# Editing a minibinder against Csal_2524

The target is the nucleotide-binding protein Csal_2524 from Chromohalobacter salexigens.

Target sequence: MPSFDIVSEFDKHEASNAVDQANREIQTRFDFRGVTASFTLEGETVTLEAEVDFQLKQMLDVLRNKLIARGIDARCMDIKEPVTSGVRAHQEVVLKQGLEQPECKDIVKRLKEAKLKVQAQIQGDKVRVTGKKRDELQQAIALLKSDAGPELALQYTNFRD

Starting binder sequence: DPELEALAREETTPEEKEQYRRNLAELIEYVAENLGRLAHVRRALQKKFHNYAVVAAKNPELQEFFDRQLAENPDAARYLLSNQ

Predicted complex (target, then binder):
Amino acid sequence: MPSFDIVSEFDKHEASNAVDQANREIQTRFDFRGVTASFTLEGETVTLEAEVDFQLKQMLDVLRNKLIARGIDARCMDIKEPVTSGVRAHQEVVLKQGLEQPECKDIVKRLKEAKLKVQAQIQGDKVRVTGKKRDELQQAIALLKSDAGPELALQYTNFRD
Amino acid sequence: DPELEALAREETTPEEKEQYRRNLAELIEYVAENLGRLAHVRRALQKKFHNYAVVAAKNPELQEFFDRQLAENPDAARYLLSNQ
Repeated sequence: MPSFDIVSEFDKHEASNAVDQANREIQTRFDFRGVTASFTLEGETVTLEAEVDFQLKQMLDVLRNKLIARGIDARCMDIKEPVTSGVRAHQEVVLKQGLEQPECKDIVKRLKEAKLKVQAQIQGDKVRVTGKKRDELQQAIALLKSDAGPELALQYTNFRD
Repeated sequence: DPELEALAREETTPEEKEQYRRNLAELIEYVAENLGRLAHVRRALQKKFHNYAVVAAKNPELQEFFDRQLAENPDAARYLLSNQ
């Protein structure tokens, strides 16, 4: 039976390049001259460091734009609350790799409520969709891409007949 | 600071001028809205404010906007311009 996988993945090399570009931008901006500020990527977490939360808000916009320019869907960003202590401030942004269980369940629910002729199975951090015909799979993809679809960074891969 | 002076060039593009105006207005508003809670970060905000003043000195259009922001926000201006 025809099938495909729904995943939420990003290219780690492009994420690293985006962080490098973000660091270069704040190093050249006049409004960050003399300010101790940086982005650090470790694993899937970008740590923003600055002196006040106002700077963190500006840096977050820079990071978002660099990620988008590198083809990374900003909906994968899990932006944590900033932390301030004395004259330091930091903020973590987790770049979500893989679908979480609530996200998988939401996808399955949306497909079921749309009465599409597909079966959806949660497999760890992805959802496998199976149907009798390719047209039925394409209807599922169209739904998830539509305005009625979830606010998730989705990719459709591993097509099989 | 020669690097800051180089960044304060006279050939600032219209887009760069609009970014300056937007970012300076946001800084002034942040200071005005938070005066009672900002004592511990004053030096950091003054450093940022100084960079705007240097760029304004080389650009008459931005100098007019800078002066207007200070005139319209006297408590924030006092906070940012105050001595040690």

All structures and outcomes here are computed predictions, and none has been checked by experiment.

## Design 1: Tyr30→Trp/Val41→Ile

Binder Tyr30 lies in helix 2 and Val41 in the following loop. Their contacts are unknown, because the starting binder, our first working design, cannot be placed reliably on the target. What happens when both side chains grow?

Result: The pair is predicted to bind worse and is dropped. This variant has no dependable placement either, so contacts cannot explain the difference.

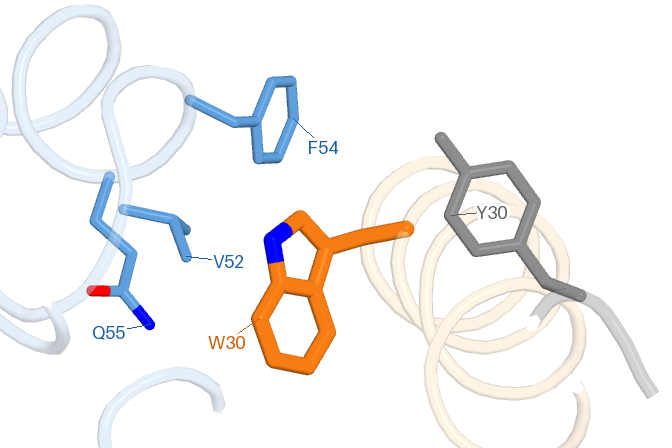
Tyr30→Trp near target Val52, Phe54 and Gln55 (blue), with the old side chain gray, the new one orange and the old binder laid onto the new pose. These views use one predicted model apiece and draw its polar contacts as dashes; the text follows the consensus of the predictions, so the two can differ.

## Design 2: Glu26→Ile

Binder Glu26, in helix 2, likewise has no assignable partners. How does a branched hydrocarbon fare in place of this acid?

Result: The edit is expected to reduce affinity, so Glu26 stays. The binder's position remains uncertain, leaving no structural reason to offer.

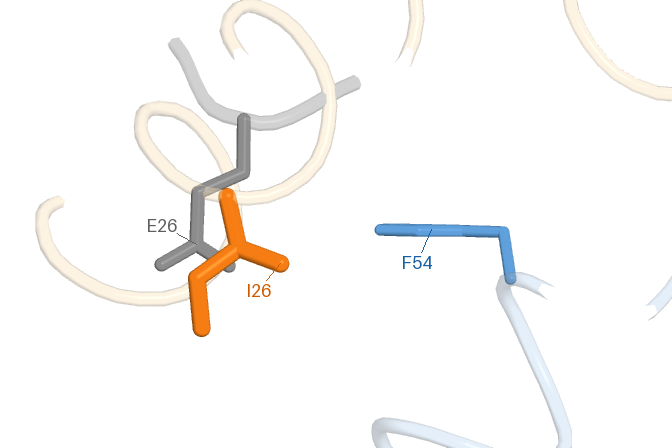
Glu26→Ile beside target Phe54.

## Design 3: Lys47→Gly/Tyr52→Val

Binder Lys47 and Tyr52 sit in helix 3, their contacts also undefined. What follows from removing one side chain and shrinking the other?

Result: The combination is predicted to be deleterious and is set aside. No trustworthy complex emerges. Glycine and valine both form helices poorly, so helix 3 may be less stable, though this is conjecture.

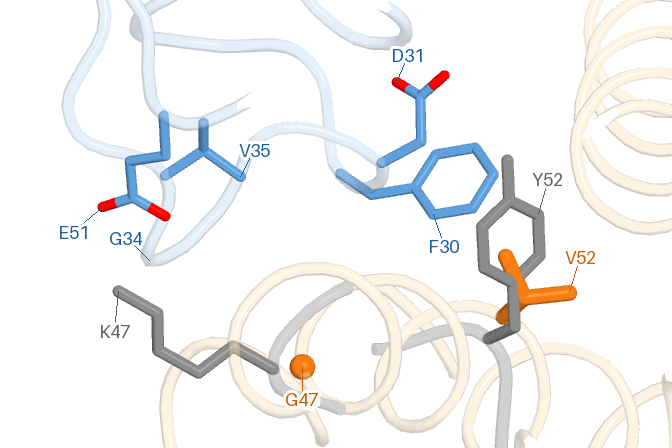
Lys47→Gly/Tyr52→Val with target Phe30, Asp31, Gly34, Val35 and Glu51.

## Design 4: Leu7→Ile/Asn51→Thr

Binder Leu7 is in helix 1 and Asn51 in helix 3, neither with known partners. What do side chains that branch near the backbone do here?

Result: The modelled interface improves, and this becomes the working design. The binder now has a credible position, with Ile7 against target Phe30 and Arg33, and Thr51 against target Phe30 and Asp31. Threonine's methyl group may suit the aromatic ring better than asparagine's polar amide, but this comparison alone cannot divide the credit.

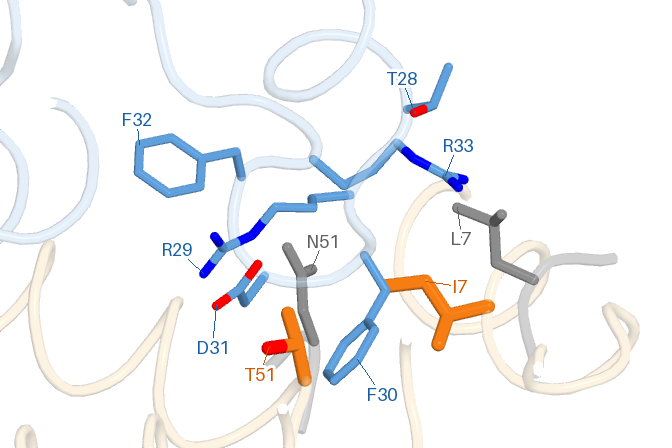
Leu7→Ile/Asn51→Thr along the target stretch from Thr28 to Arg33.

## Design 5: Lys47→Arg/Thr51→Asn

Binder Lys47 forms a salt bridge with target Glu51 and a hydrogen bond to the backbone of target Gly34. Binder Thr51 rests on target Phe30 and Asp31. What if arginine takes the first position and asparagine returns to the second?

Result: This variant is predicted to bind worse, and neither edit is kept. Its placement is no longer reliable. Losing the threonine's packing is one possible cause, although two things change at once.

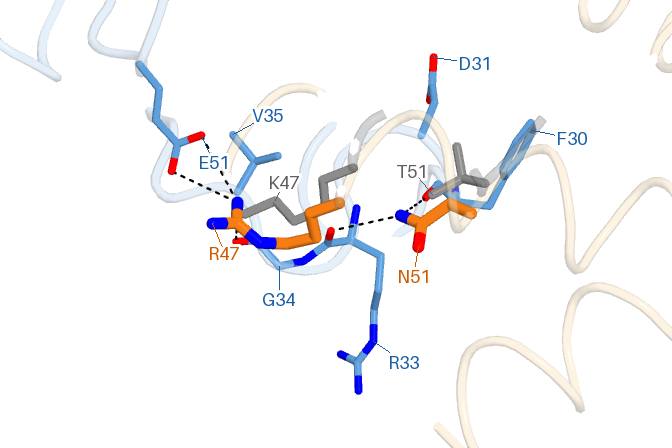
Lys47→Arg/Thr51→Asn near target Phe30, Asp31, Gly34 and Glu51.

## Design 6: Gln19→Leu

Binder Gln19, in helix 2, only grazes target Glu25 and Arg29. Does a nonpolar replacement matter?

Result: The edit is predicted to be neutral, and the working design keeps Gln19. Leu19 just brushes target Arg29, while a few contacts come and go elsewhere. The position is probably too peripheral for leucine to bury much surface.

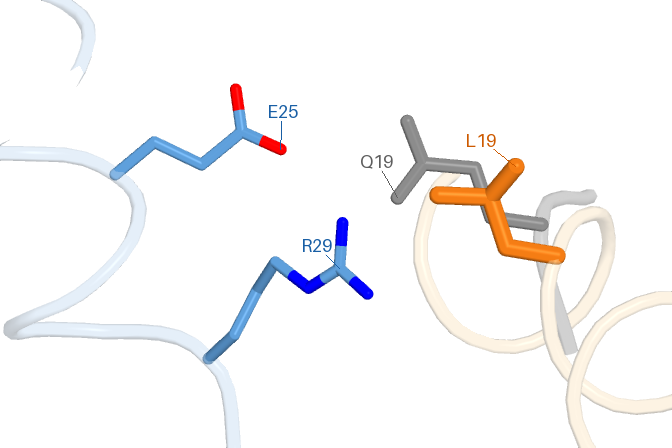
Gln19→Leu with target Glu25 and Arg29.

## Design 7: Lys47→Arg

Binder Lys47 reaches from helix 3 to target Glu51 and the backbone of target Gly34. What does arginine do when binder Thr51 stays in place?

Result: The edit is expected to enhance affinity and joins the working design. Arg47 keeps the salt bridge, though the backbone hydrogen bond is absent from this model. Its broad guanidinium group may pair better with the carboxylate, but no added contact explains the gain.

Design 5 differs from this one only in having Asn51. The comparison therefore shows that the predictions prefer threonine at binder position 51.

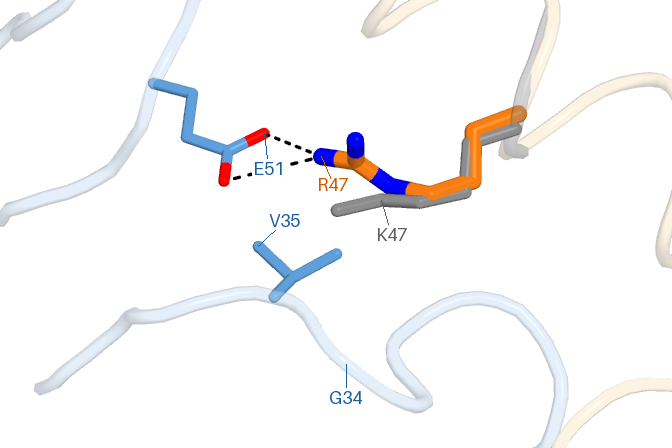
Lys47→Arg beside target Gly34, Val35 and Glu51.

## Design 8: Ile7→Trp/Asn23→Glu

Binder Ile7 leans on target Phe30 and Arg33. Binder Asn23, in helix 2, lightly touches target Arg29, Asp31, Phe54 and Gln58. How are a bulky ring and an added negative charge received?

Result: The pair is predicted to be severely damaging and is rejected. The binder loses its well-defined position. Tryptophan may crowd target Phe30, or glutamate may repel target Asp31, but no reliable contacts are available to check either idea.

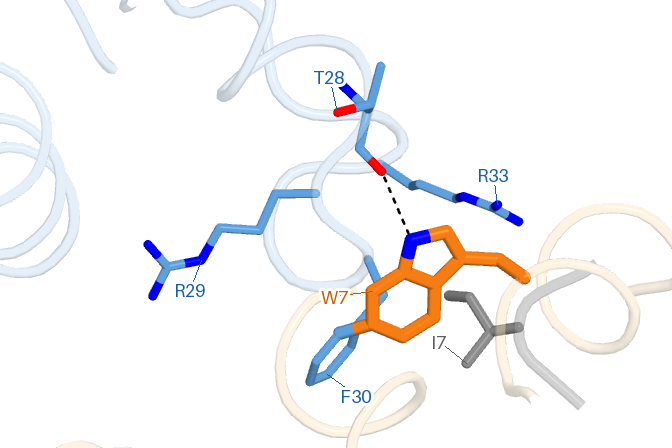
Ile7→Trp near target Thr28, Arg29, Phe30 and Arg33, with the old binder laid onto the new pose.

## Design 9: Tyr20→Phe/Lys48→Gln

Binder Tyr20, in helix 2, lies against target Phe30. Binder Lys48, in helix 3, makes a salt bridge with target Asp31, hydrogen bonds to that residue's backbone and to target Gln58, and contacts target Phe54. What comes of removing a hydroxyl and a charge?

Result: The modelled interface deteriorates, so the working design stands. Phe20 still meets target Phe30, and Gln48 keeps both hydrogen bonds but loses the salt bridge and the contact with target Phe54. Binder Ile7 and Glu10 also lose their contacts, as binder Asp1 and Glu3 engage target Arg33. Either edit could be responsible.

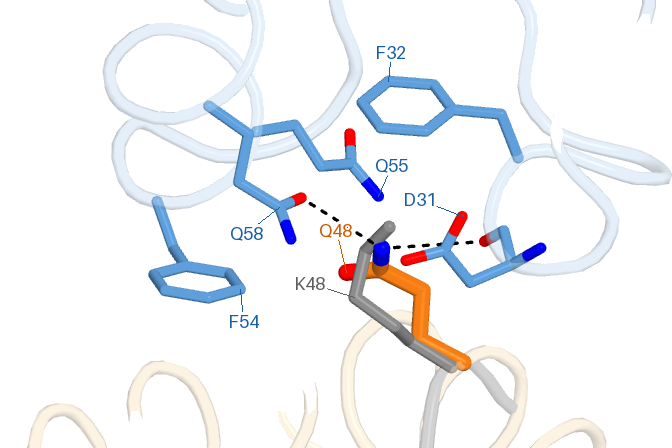
Lys48→Gln among target Asp31, Phe32, Phe54, Gln55 and Gln58.

## Design 10: Val41→Met

Binder Val41 touches target Val52 from the loop between helices 2 and 3. How does a longer, more flexible side chain compare?

Result: Methionine is expected to reduce affinity and is not adopted. It still reaches target Val52, but binder Arg22 loses its salt bridge with target Asp61, and binder Tyr30 its packing against target Asp53. The extra length may nudge helix 2 out of position.

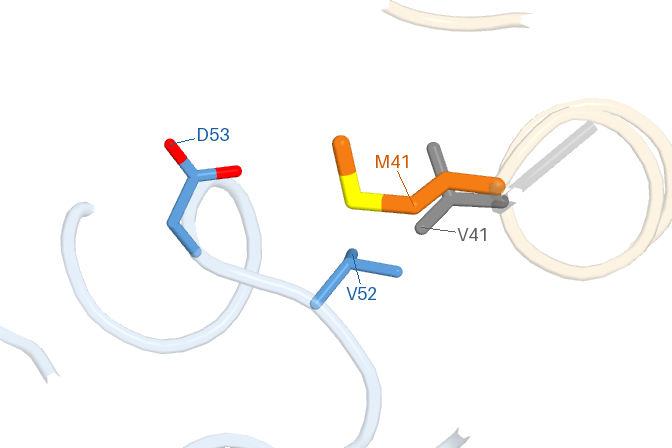
Val41→Met next to target Val52 and Asp53.

## Design 11: Ile7→Leu/Lys48→Gln

Binder Ile7 contacts target Phe30 and Arg33, while binder Lys48 engages target Asp31, Phe54 and Gln58. What happens when glutamine is paired with the original leucine, leaving binder Tyr20 intact?

Result: Together the edits are predicted to be beneficial, and both enter the working design. Leu7 sits against target Phe30. Gln48 hydrogen bonds to the target's Asp31 backbone and Gln58, and now also bonds to and packs against target Gln55.

An amide can both donate and accept hydrogen bonds, and this wider network may offset the lost salt bridge. Gln48 also appears in design 9, however, so any benefit seems to depend on context, and neither edit earns sole credit.

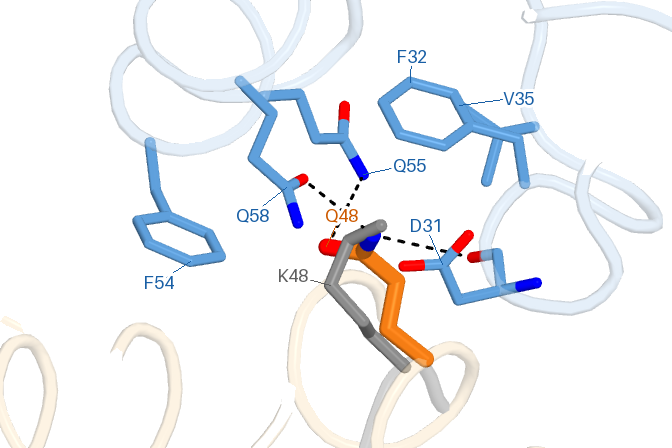
Lys48→Gln with target Asp31, Phe32, Val35, Phe54, Gln55 and Gln58.

## Design 12: Arg22→Lys/Val55→Trp

Binder Arg22, in helix 2, forms a salt bridge with target Asp61, and binder Val55, in helix 3, touches target Phe30. What is the effect of a different cation and a much larger hydrophobic group?

Result: The design is predicted to bind worse and is discarded. Both contacts survive, but binder Glu16 and Tyr20 leave target Phe30 as binder Leu4 arrives. Binder Asp1 and Glu3 also replace Glu10 at target Arg33. Tryptophan may displace its neighbors, though lysine could contribute too.

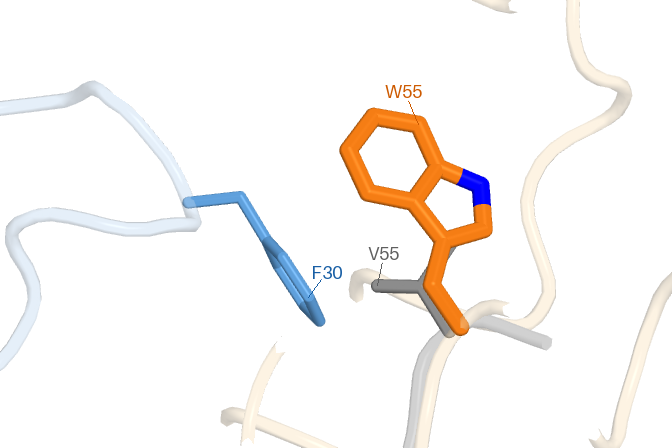
Val55→Trp beside target Phe30.

## Design 13: Glu10→Arg/Glu26→Ala

Binder Glu10, in a loop, pairs with target Arg33. Binder Glu26 lies against target Phe54 but close to the like charge of target Asp61. What if one acid becomes a base and the other is trimmed away?

Result: The modelled interface deteriorates sharply, and both glutamates stay. Arg10 loses the salt bridge and only skims target Phe30, which no longer packs with binder Tyr20. Ala26 still contacts target Phe54. Reversing a charge near target Arg33 plausibly outweighs any relief of repulsion, and the smaller alanine may carry its own cost.

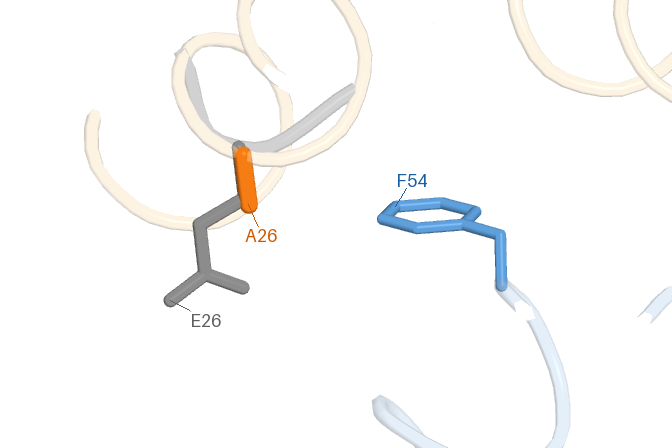
Glu26→Ala next to target Phe54.

## Design 14: Asn23→Glu

Binder Asn23 now makes only faint contact with target Arg29 and Asp31. How does glutamate alone fare between these opposite charges?

Result: The edit is predicted to be tolerated, with no clear change, and is not carried forward. Glu23 gains a salt bridge with target Arg29 and a hydrogen bond to target Gln58. It also approaches the negative target Asp31, and binder Arg47 loses its salt bridge, so gains and losses may cancel. This points toward Trp7 as the problem in design 8, although the backgrounds differ.

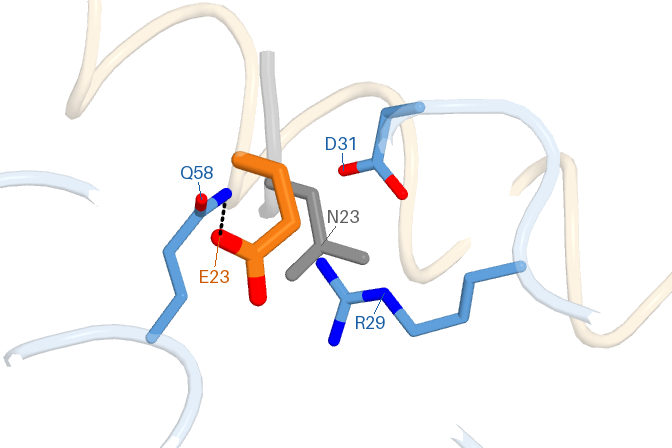
Asn23→Glu among target Arg29, Asp31 and Gln58.

## Design 15: Glu10→Arg/Arg22→Lys

Binder Glu10 and Arg22 form salt bridges with target Arg33 and Asp61, respectively. What follows from reversing the first charge while conserving the second?

Result: The pair is expected to reduce affinity and is left out. Lys22 holds its bridge, whereas Arg10 merely grazes target Thr28, and binder Asp1 and Glu3 take over target Arg33. The charge reversal is a likely cause, as in design 13, but neither edit is tested alone.

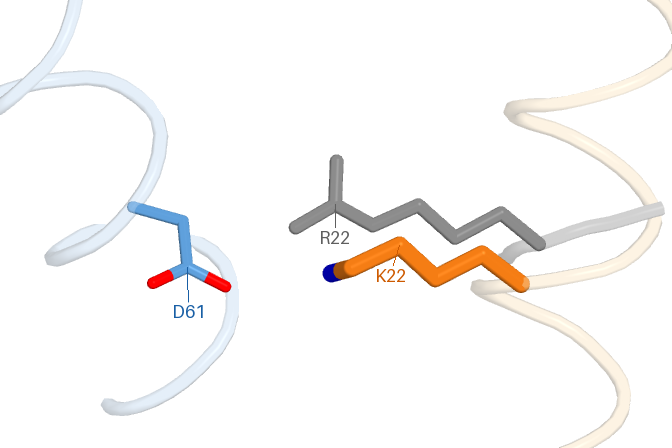
Arg22→Lys with target Asp61.

## Design 16: Ala44→Arg/Gln48→Ser

In helix 3, binder Ala44 scarcely reaches target Glu51, Val52 and Gln55. Binder Gln48 hydrogen bonds to the target's Asp31 backbone, Gln55 and Gln58. What does lengthening one side chain and shortening the other do?

Result: The variant is predicted to bind slightly worse, so the working design is unchanged. Arg44 adds a salt bridge with target Glu51 and packs against it and target Val87. Ser48 seems too short for glutamine's hydrogen bonds, a loss the new contacts may only partly repay.

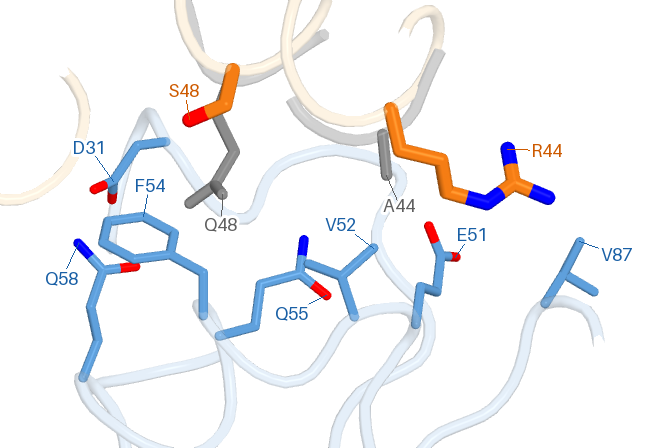
Ala44→Arg/Gln48→Ser near target Asp31, Glu51, Gln55, Gln58 and Val87.

## The overall best: Lys47→Arg/Lys48→Gln/Asn51→Thr

Design 11 ranks highest and is predicted to bind far better than the start. Its interface is modelled with moderate confidence.

Final binder sequence: DPELEALAREETTPEEKEQYRRNLAELIEYVAENLGRLAHVRRALQRQFHTYAVVAAKNPELQEFFDRQLAENPDAARYLLSNQ

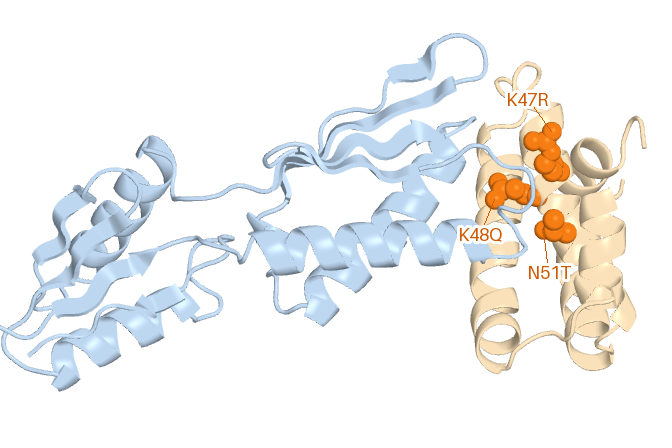
The whole final complex, with the target pale blue, the binder pale orange and side chains that differ from the start as orange spheres.

## What this target wants from a binder

The predictions favor close packing around two target rings. Target Phe30 is surrounded by binder Leu7, Glu16, Tyr20, Thr51, Tyr52 and Val55, with direct support for threonine over asparagine at position 51. Target Phe54 is covered by binder Glu26, Leu27, Tyr30 and Leu45, while the compact binder Val41 suits nearby target Val52.

Around these patches they favor complementary polar groups. On the binder, that means arginine over lysine at 47 for target Glu51 and, less certainly, an acid at 10 for target Arg33 and arginine at 22 for target Asp61. Glutamine at 48, alongside Leu7 and Tyr20, provides the reach to bond with target Asp31, Gln55 and Gln58.

The predictions disfavor methionine at binder position 41 and isoleucine at 26. Tryptophan at 7, 30 or 55, arginine at 10 and serine at 48 also warrant caution, though each is seen only in paired edits. A new contact appears worthwhile only when the existing ones survive it.